Researcher: The target is the tRNA threonylcarbamoyladenosine biosynthesis protein TsaE, from Nitrospirales, and the binder is a 70-residue minibinder.
Target sequence: MRIRSSSDGDTQRIGFKLGKLLTPGDTVFLTGELGCGKTTLVKGIAEAFGISARDITSASFTIIAEHEGTVPLYHIDLYRLECLSAIDDIGLYEYIGGDGVAVIEWAERLQGTETATVTIDIKYVSENEREITIEGLDDDSWNNL
Starting binder, the first reference: QTVTITVERYQRSEGRYYVRAEMTVEVNGRQFEIIRSAETDSEEEAREIEQRYRRMLERHAERMIRAMAQ

Predicted complex (target, then binder):
Amino acid sequence: MRIRSSSDGDTQRIGFKLGKLLTPGDTVFLTGELGCGKTTLVKGIAEAFGISARDITSASFTIIAEHEGTVPLYHIDLYRLECLSAIDDIGLYEYIGGDGVAVIEWAERLQGTETATVTIDIKYVSENEREITIEGLDDDSWNNL
Amino acid sequence: QTVTITVERYQRSEGRYYVRAEMTVEVNGRQFEIIRSAETDSEEEAREIEQRYRRMLERHAERMIRAMAQ
């Protein structure tokens, strides 16, 4: 499905709605150019799990952040990891398919070695506008929220 | 390569406690961070979480060191 976002607040509300549909074991691949709103979307997901949005950051050196909420949220950002061997060294695969929801930014760094239950792509349209494409969710479930 | 672990526990507001544990890894002049966090309304639970997070990050660091040593 494709959704238009007209502000950071709108992107965060979309993330909240998405978080309401995610369940333990889900793996979310979140793609898009730097500054497109990926972390803002994750703030919305976190809020759906009862995690304060202020605890979700875009610090470039943070690779794995685990937040205990109503469902554990594993926020993973692969921006600084340049190769698959580095990904193996940090133990990333322990967080995929487990008891919580994994949200992986810059999942293209995985080069197809893993699959997601949900994929999200954020495209820049203009300064205040994004197009968000979500695959792996039932459109009726989304529309009924 | 350097690994540093810190764990903080503090009150965020009346009746709300926050625990944040951080492992910082430096490899080839680049710094990477792994964090765990939780918020609870029980100071006793927050103390238990603080101890648990320290143990988890220590074990994680040991695994990373072994992986990099092969």
């Amino acid at each position: 499905m494709r959704i238009r976002s007209s502000s950071d607040g709108d992107t965060q509300r979309i993330g909240f709605k998405l978080g309401k549909l995610l369940t333990p074991g889900d793996t979310v691949f979140l793609t898009g150019e730097l500054g497109c709103g990926k972390t803002t979307l994750v703030k919305g997901i976190a809020e759906a799990f009862g995690i304060s949005a202020r605890d979700i950051t875009s610090a470039s050196f943070t690779i794995i952040a685990e937040h205990e909420g109503t469902v554990p949220l594993y926020h993973i950002d692969l921006y600084r990891l340049e190769c698959l061997s580095a990904i193996d060294d940090i133990g990333l695969y322990e967080y995929i398919g487990g008891d919580g929801v994994a949200v992986i930014e810059w999942a293209e760094r995985l080069q197809g070695t893993e699959t997601a239950t949900v994929t999200i792509d954020i495209k820049y349209v203009s300064e205040n506008e994004r197009e968000i494409t979500i695959e792996g969710l039932d459109d009726d479930s989304w529309n009924n929220l | 390569q350097t690994v540093t672990i810190t764990v903080e526990r503090y009150q965020r507001s009346e009746g709300r406690y926050y625990v944040r544990a951080e492992m910082t890894v430096e490899v080839n002049g680049r710094q990477f961070e792994i964090i765990r966090s939780a918020e609870t309304d029980s100071e006793e639970e927050a103390r238990e979480i603080e101890q648990r997070y320290r143990r988890m990050l220590e074990r994680h660091a040991e695994r990373m060191i072994r992986a990099m040593a092969q």
Every structure and binding effect discussed here is computed; none of these binders has been made or tested. The first design carries one replacement, E33D, in the binder's strand 3. What does it do?

Modeller: It ranks level with the reference, which stays as it is. E33 pairs through its backbone with the target's F61 and I63, lies against F61, and hydrogen-bonds to T62. D33 keeps all of that except the T62 bond. Both side chains are acidic, but D is shorter, which probably explains the lost reach.

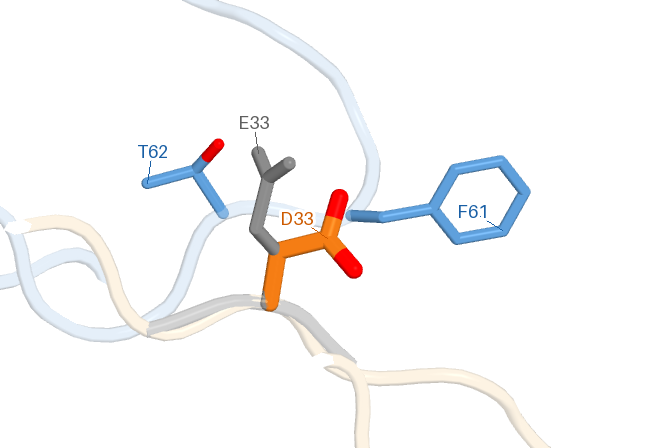
E33D in close-up, with the old side chain gray, the new one orange and the target's F61 and T62 blue. Only one of the repeated predictions is pictured each time, with dashes for its possible hydrogen bonds; the text follows the consensus of the predictions, so the two can differ.

Researcher: Further along the same strand, S37T. Does one extra methyl group matter?

Modeller: The modelled interface improves, so T37 joins the reference. The listed contacts are the same before and after: backbone hydrogen bonds with the target's E66 and E68, and a hydrogen bond to H67. They don't explain the gain. One possibility is that T, which keeps the hydroxyl, simply suits a strand better than S.

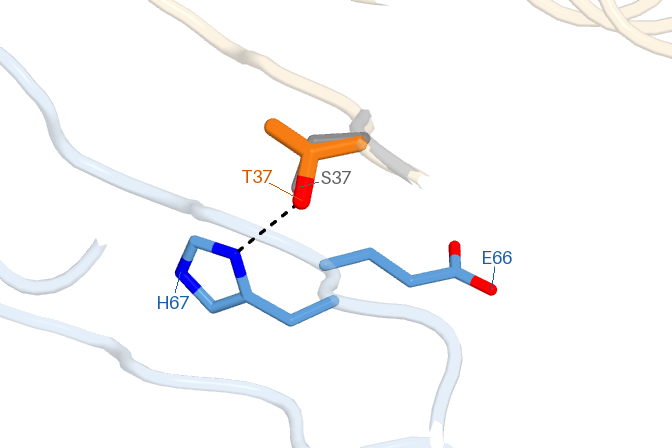
S37T in close-up, beside the target's E66 and H67.

Researcher: Now two replacements together: R30Y in strand 3 and R52H in helix 1.

Modeller: This design is predicted to bind worse, and neither replacement is kept. The whole pose shifts. R30 had bonded to the backbone of the target's R80; Y30 lies instead against I63, A86 and I90. R52 had a salt bridge with E68, while H52 touches nothing steadily. The binder's R12 and Y18 also lose their contacts with D55, though R20 picks up a salt bridge there. Losing the charge pair at E68 may contribute, but the two replacements can't be separated.

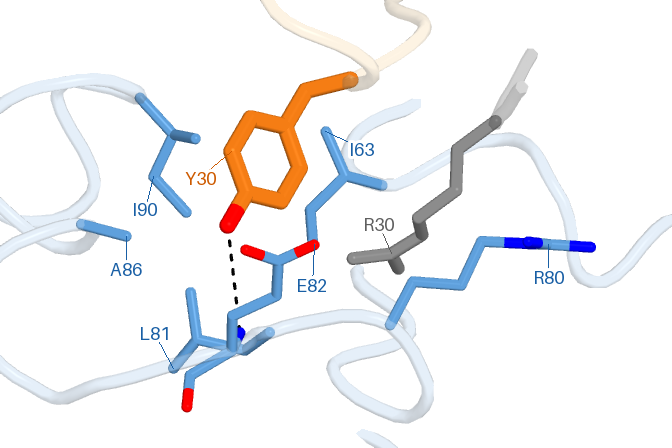
R30Y in close-up, the old binder laid onto the new pose, with the target's I63, R80, L81, E82, A86 and I90.

Researcher: Y18N, in strand 2, is a single replacement.

Modeller: It is predicted to impair binding severely, so Y18 stays. In the reference, Y18 lies against the target's D55 and hydrogen-bonds to it. With N18 the model settles on no reliable arrangement, so there are no new contacts to read. N is polar but much smaller and has no aromatic ring, so it probably can't fill the same space.

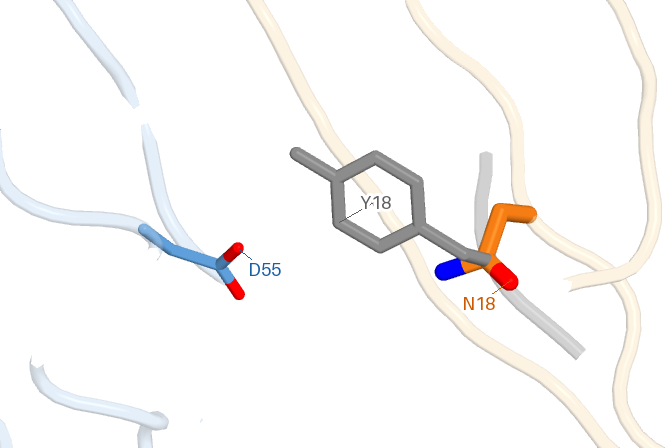
Y18N in close-up, next to the target's D55.

Researcher: Another pair: Y10E in strand 1 and R36K in strand 3.

Modeller: Together they rank higher than the reference, and both are carried forward. Y10 had no steady contact; E10 only just reaches the target's R54. K36 does what R36 did, lying along E66 and forming a salt bridge with it. The acid near R54 may help through opposite charge, but the design doesn't show which replacement brings the gain.

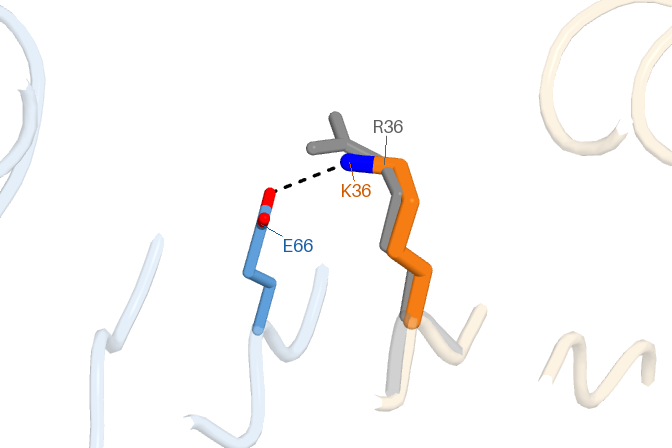
R36K in close-up, with the target's E66.

Researcher: Next come three at once: R12Y in strand 1, K36Y in strand 3 and R63K in helix 1.

Modeller: A large predicted loss, and all three are dropped. In the reference, R12 sits against the target's R54, a like charge, but forms a salt bridge with D55; K36 pairs with E66, and R63 with E94. The new design gives no dependable pose, so its contacts are unknown. Two of the three positions give up a positive charge facing an acid, a plausible cause, though the blame can't be divided.

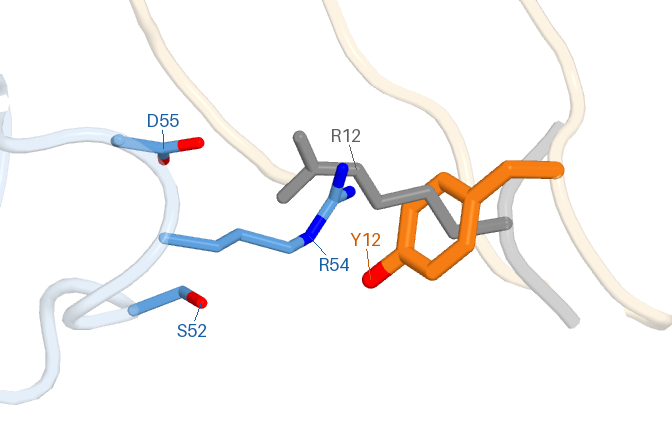
R12Y in close-up, with the target's S52, R54 and D55.

Researcher: In helix 1, H60L swaps a polar ring for a greasy chain.

Modeller: The modelled interface deteriorates badly, and H60 is retained. H60 hydrogen-bonds to the backbone of the target's I90 and lies against Y95. L60 only grazes D89 and I90, and the binder's M68 loses its contact with D89. L has no polar group with which to replace that hydrogen bond, which probably matters here.

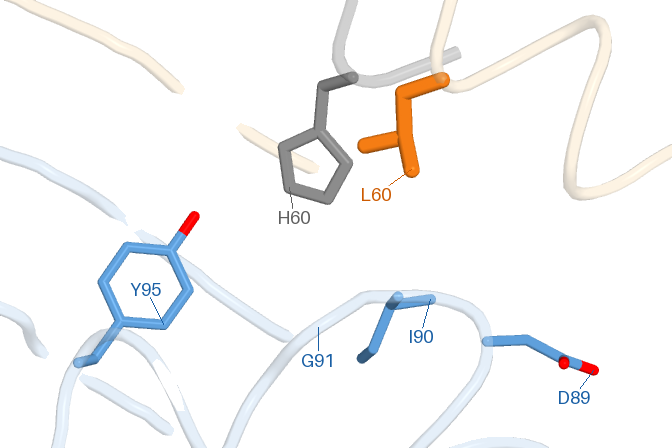
H60L in close-up, with the target's D89, I90, G91 and Y95.

Researcher: Position 10 changes again, E10F, this time with R52Q in helix 1.

Modeller: Binding is predicted to be worse, so E10 and R52 remain. F10 makes no steady contact, and Q52 loses the salt bridge that R52 has with the target's E68. The binder's Y53 also loses its hydrogen bond to E68. Q is polar but uncharged, so the missing charge pair is a reasonable suspect; the part played by F10 stays open.

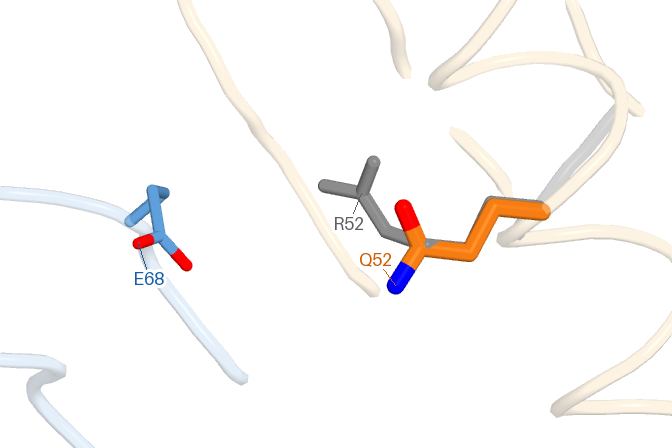
R52Q in close-up, beside the target's E68.

Researcher: E33D returns, now on a reference that holds E10, K36 and T37.

Modeller: Again there is no real change in rank, and E33 stays. D33 keeps the backbone bonds with the target's F61 and I63 and still touches F61 and T62, but not the hydrogen bond to T62. Nearby, Q31 now reaches F61 while F32 leaves L81. That side-chain bond to T62 seems to count for little.

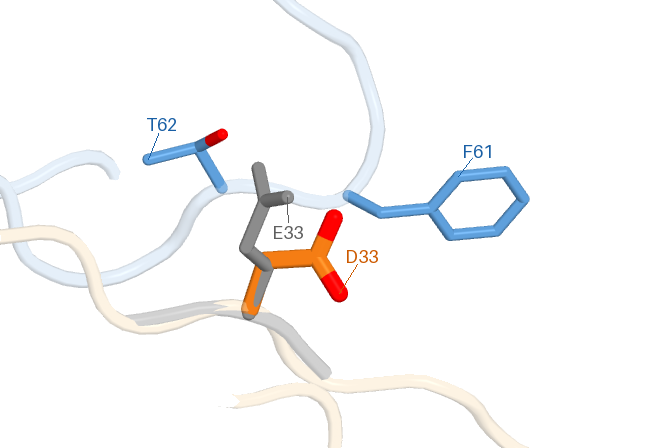
E33D on the updated reference, with the target's F61 and T62.

Researcher: Two replacements, R12W in strand 1 and I34E in strand 3?

Modeller: This design ranks far lower, and the reference keeps R12 and I34. R12 has its salt bridge with the target's D55, and I34 lies against I64. Once more the model finds no pose to trust. W gives up the positive charge, and E puts a charge where a greasy side chain met a greasy neighbour; either could hurt, and the design doesn't tell them apart.

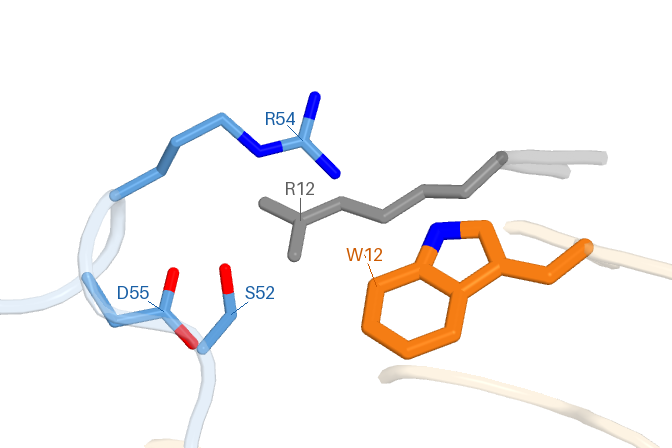
R12W in close-up, with the target's S52, R54 and D55.

Researcher: What about E33V, which removes the acid altogether?

Modeller: Predicted binding holds steady, without a gain, so E33 stays. V33 still touches the target's F61 and T62, but it has no side-chain hydrogen bond to T62, and its backbone now pairs with I63 and I64 instead of F61 and I63. The binder's F32 moves from L81 to I90. The acid itself appears dispensable here.

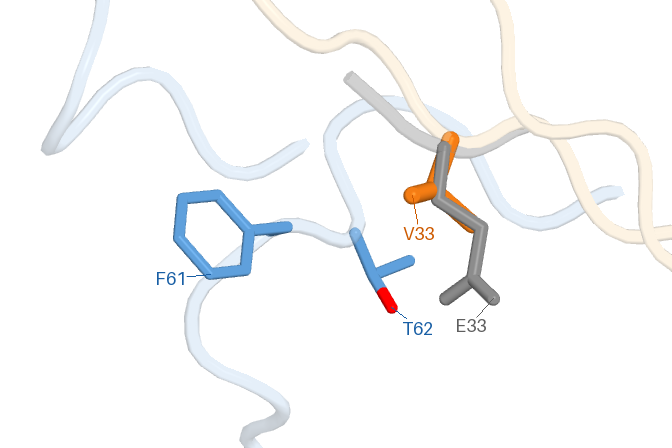
E33V in close-up, with the target's F61 and T62.

Researcher: And a large aromatic there, E33F, together with A38S in the same strand?

Modeller: The pair is predicted to impair binding, and neither is adopted. F33 lies against the target's F61 and I63, but its backbone bonds move to T62 and I64. S38 touches E68 just as A38 does. R30 even gains a salt bridge with D89, so contacts alone don't settle the matter. The bulk of F may disturb the strand, though A38S isn't cleared.

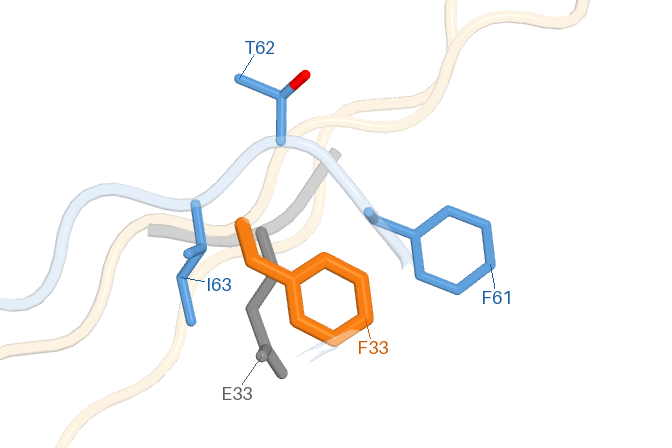
E33F in close-up, with the target's F61, T62 and I63.

Researcher: I34L keeps the side chain greasy and the same size. Is that safe?

Modeller: No, it ranks lower, and I34 stays. L34 touches the target's I64, as I34 does, and adds E66. R30 gains a salt bridge with D89, but E33 loses its backbone bond with F61. I and L differ only in where they branch, so shape, not greasiness, is the likelier issue.

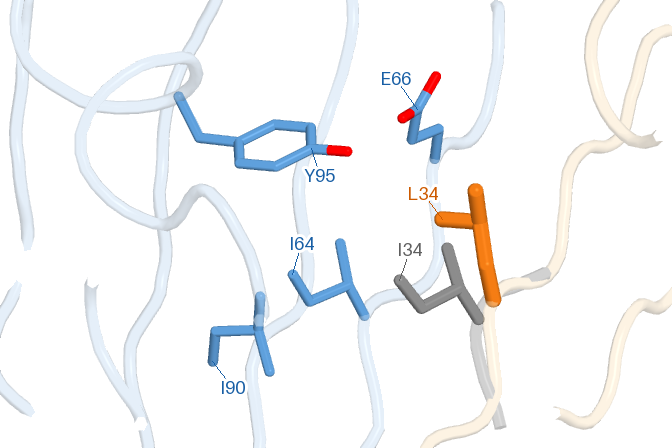
I34L in close-up, with the target's I64, E66, I90 and Y95.

Researcher: Three together: Q31R and I35V in strand 3, and Y53F in helix 1.

Modeller: The trio brings a predicted gain and becomes part of the reference. Q31 barely met the target's F61, whereas R31 lies against it. V35 keeps the backbone bonds with I64 and E66 and touches T62 as well as A65. F53 trades the hydrogen bond of Y53 to E68 for simple contact. R31's longer side chain may help, but the credit is shared for now.

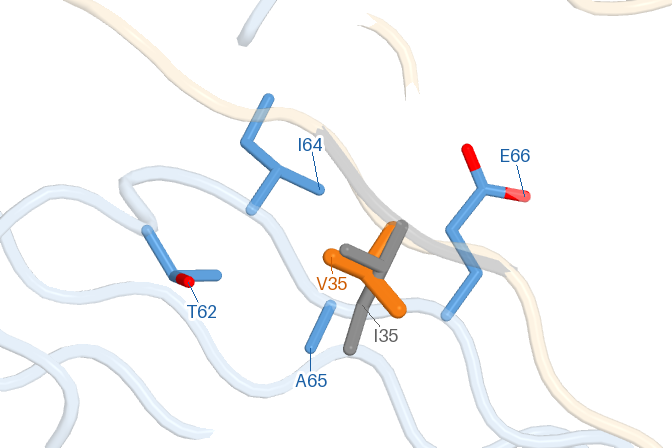
I35V in close-up, with the target's T62, I64, A65 and E66.

Researcher: With R31, V35 and F53 in place, E33D comes up once more.

Modeller: This time it is predicted to improve binding, and D33 is carried forward. Yet the contacts look familiar: the backbone bonds with the target's F61 and I63 remain, as does the touch on F61, while both contacts with T62 go. They don't explain the gain. Since the same replacement was neutral before, its effect seems to depend on its neighbours.

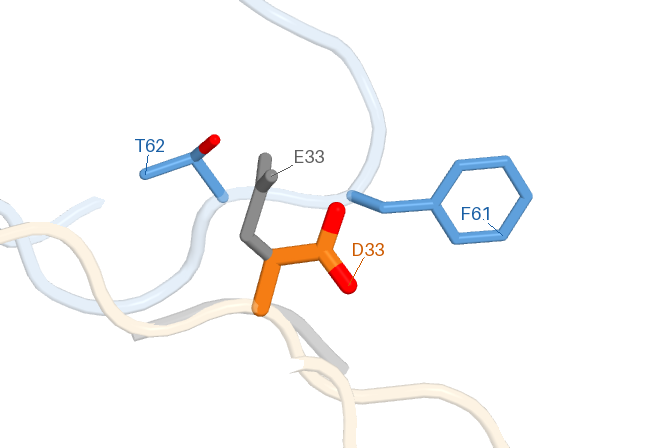
E33D with R31, V35 and F53 present, beside the target's F61 and T62.

Researcher: R31A then trims position 31 down to a methyl group.

Modeller: Predicted binding gets worse, so R31 stays. R31 lies against the target's F61; A31 reaches nothing, although D33 regains contact with T62. A is probably too short to cover the aromatic ring. As a single replacement, this ties the loss to the side chain at 31.

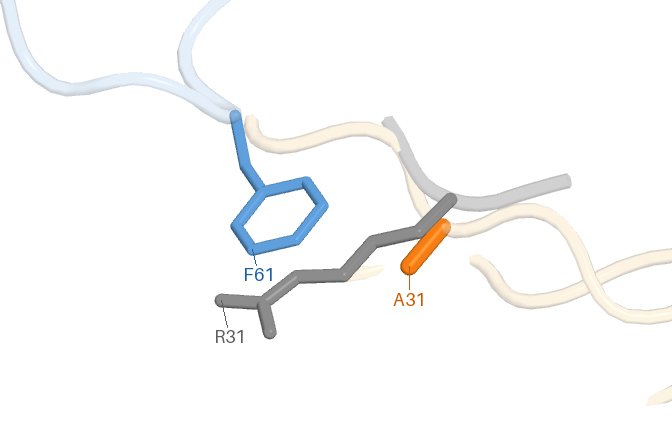
R31A in close-up, with the target's F61.

Researcher: Which design ends up as the best?

Modeller: The one with D33, before R31A. It is predicted to bind far better than the starting binder, and it carries Y10E, Q31R, E33D, I35V, R36K, S37T and Y53F.
Best design: QTVTITVEREQRSEGRYYVRAEMTVEVNGRRFDIVKTAETDSEEEAREIEQRFRRMLERHAERMIRAMAQ

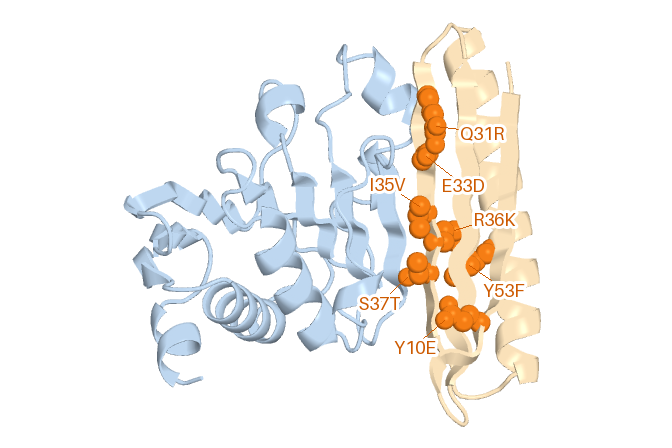
The whole complex, target pale blue and binder pale orange, with the side chains that differ from the start as orange spheres.

Researcher: So what does this target want from a binder?

Modeller: The predictions favor a strand, residues 30 to 38, paired along the target's F61 to E68, with a helix beside it. Within that strand, position 34 wants I: L ranks lower alone, and E fails in company. Position 31 needs a side chain long enough to cover F61. Position 33 tolerates D, E or V, with D best only beside the later replacements; F is doubtful. T suits 37, and K or R at 36 can pair with E66.

Around the strand, Y18 against D55 and H60 at I90 and Y95 look hard to replace, since N and L respectively cost a great deal. Positive charge is favored at 12, facing D55, and at 52, facing E68, though every replacement there was tested alongside others. R63 pairs with E94, but its own importance is unproven.

Avoid giving up charges that face the target's acids, placing a charge against I64, or shrinking side chains that cover F61 or D55. And don't simply count contacts: several designs gain some and still rank lower.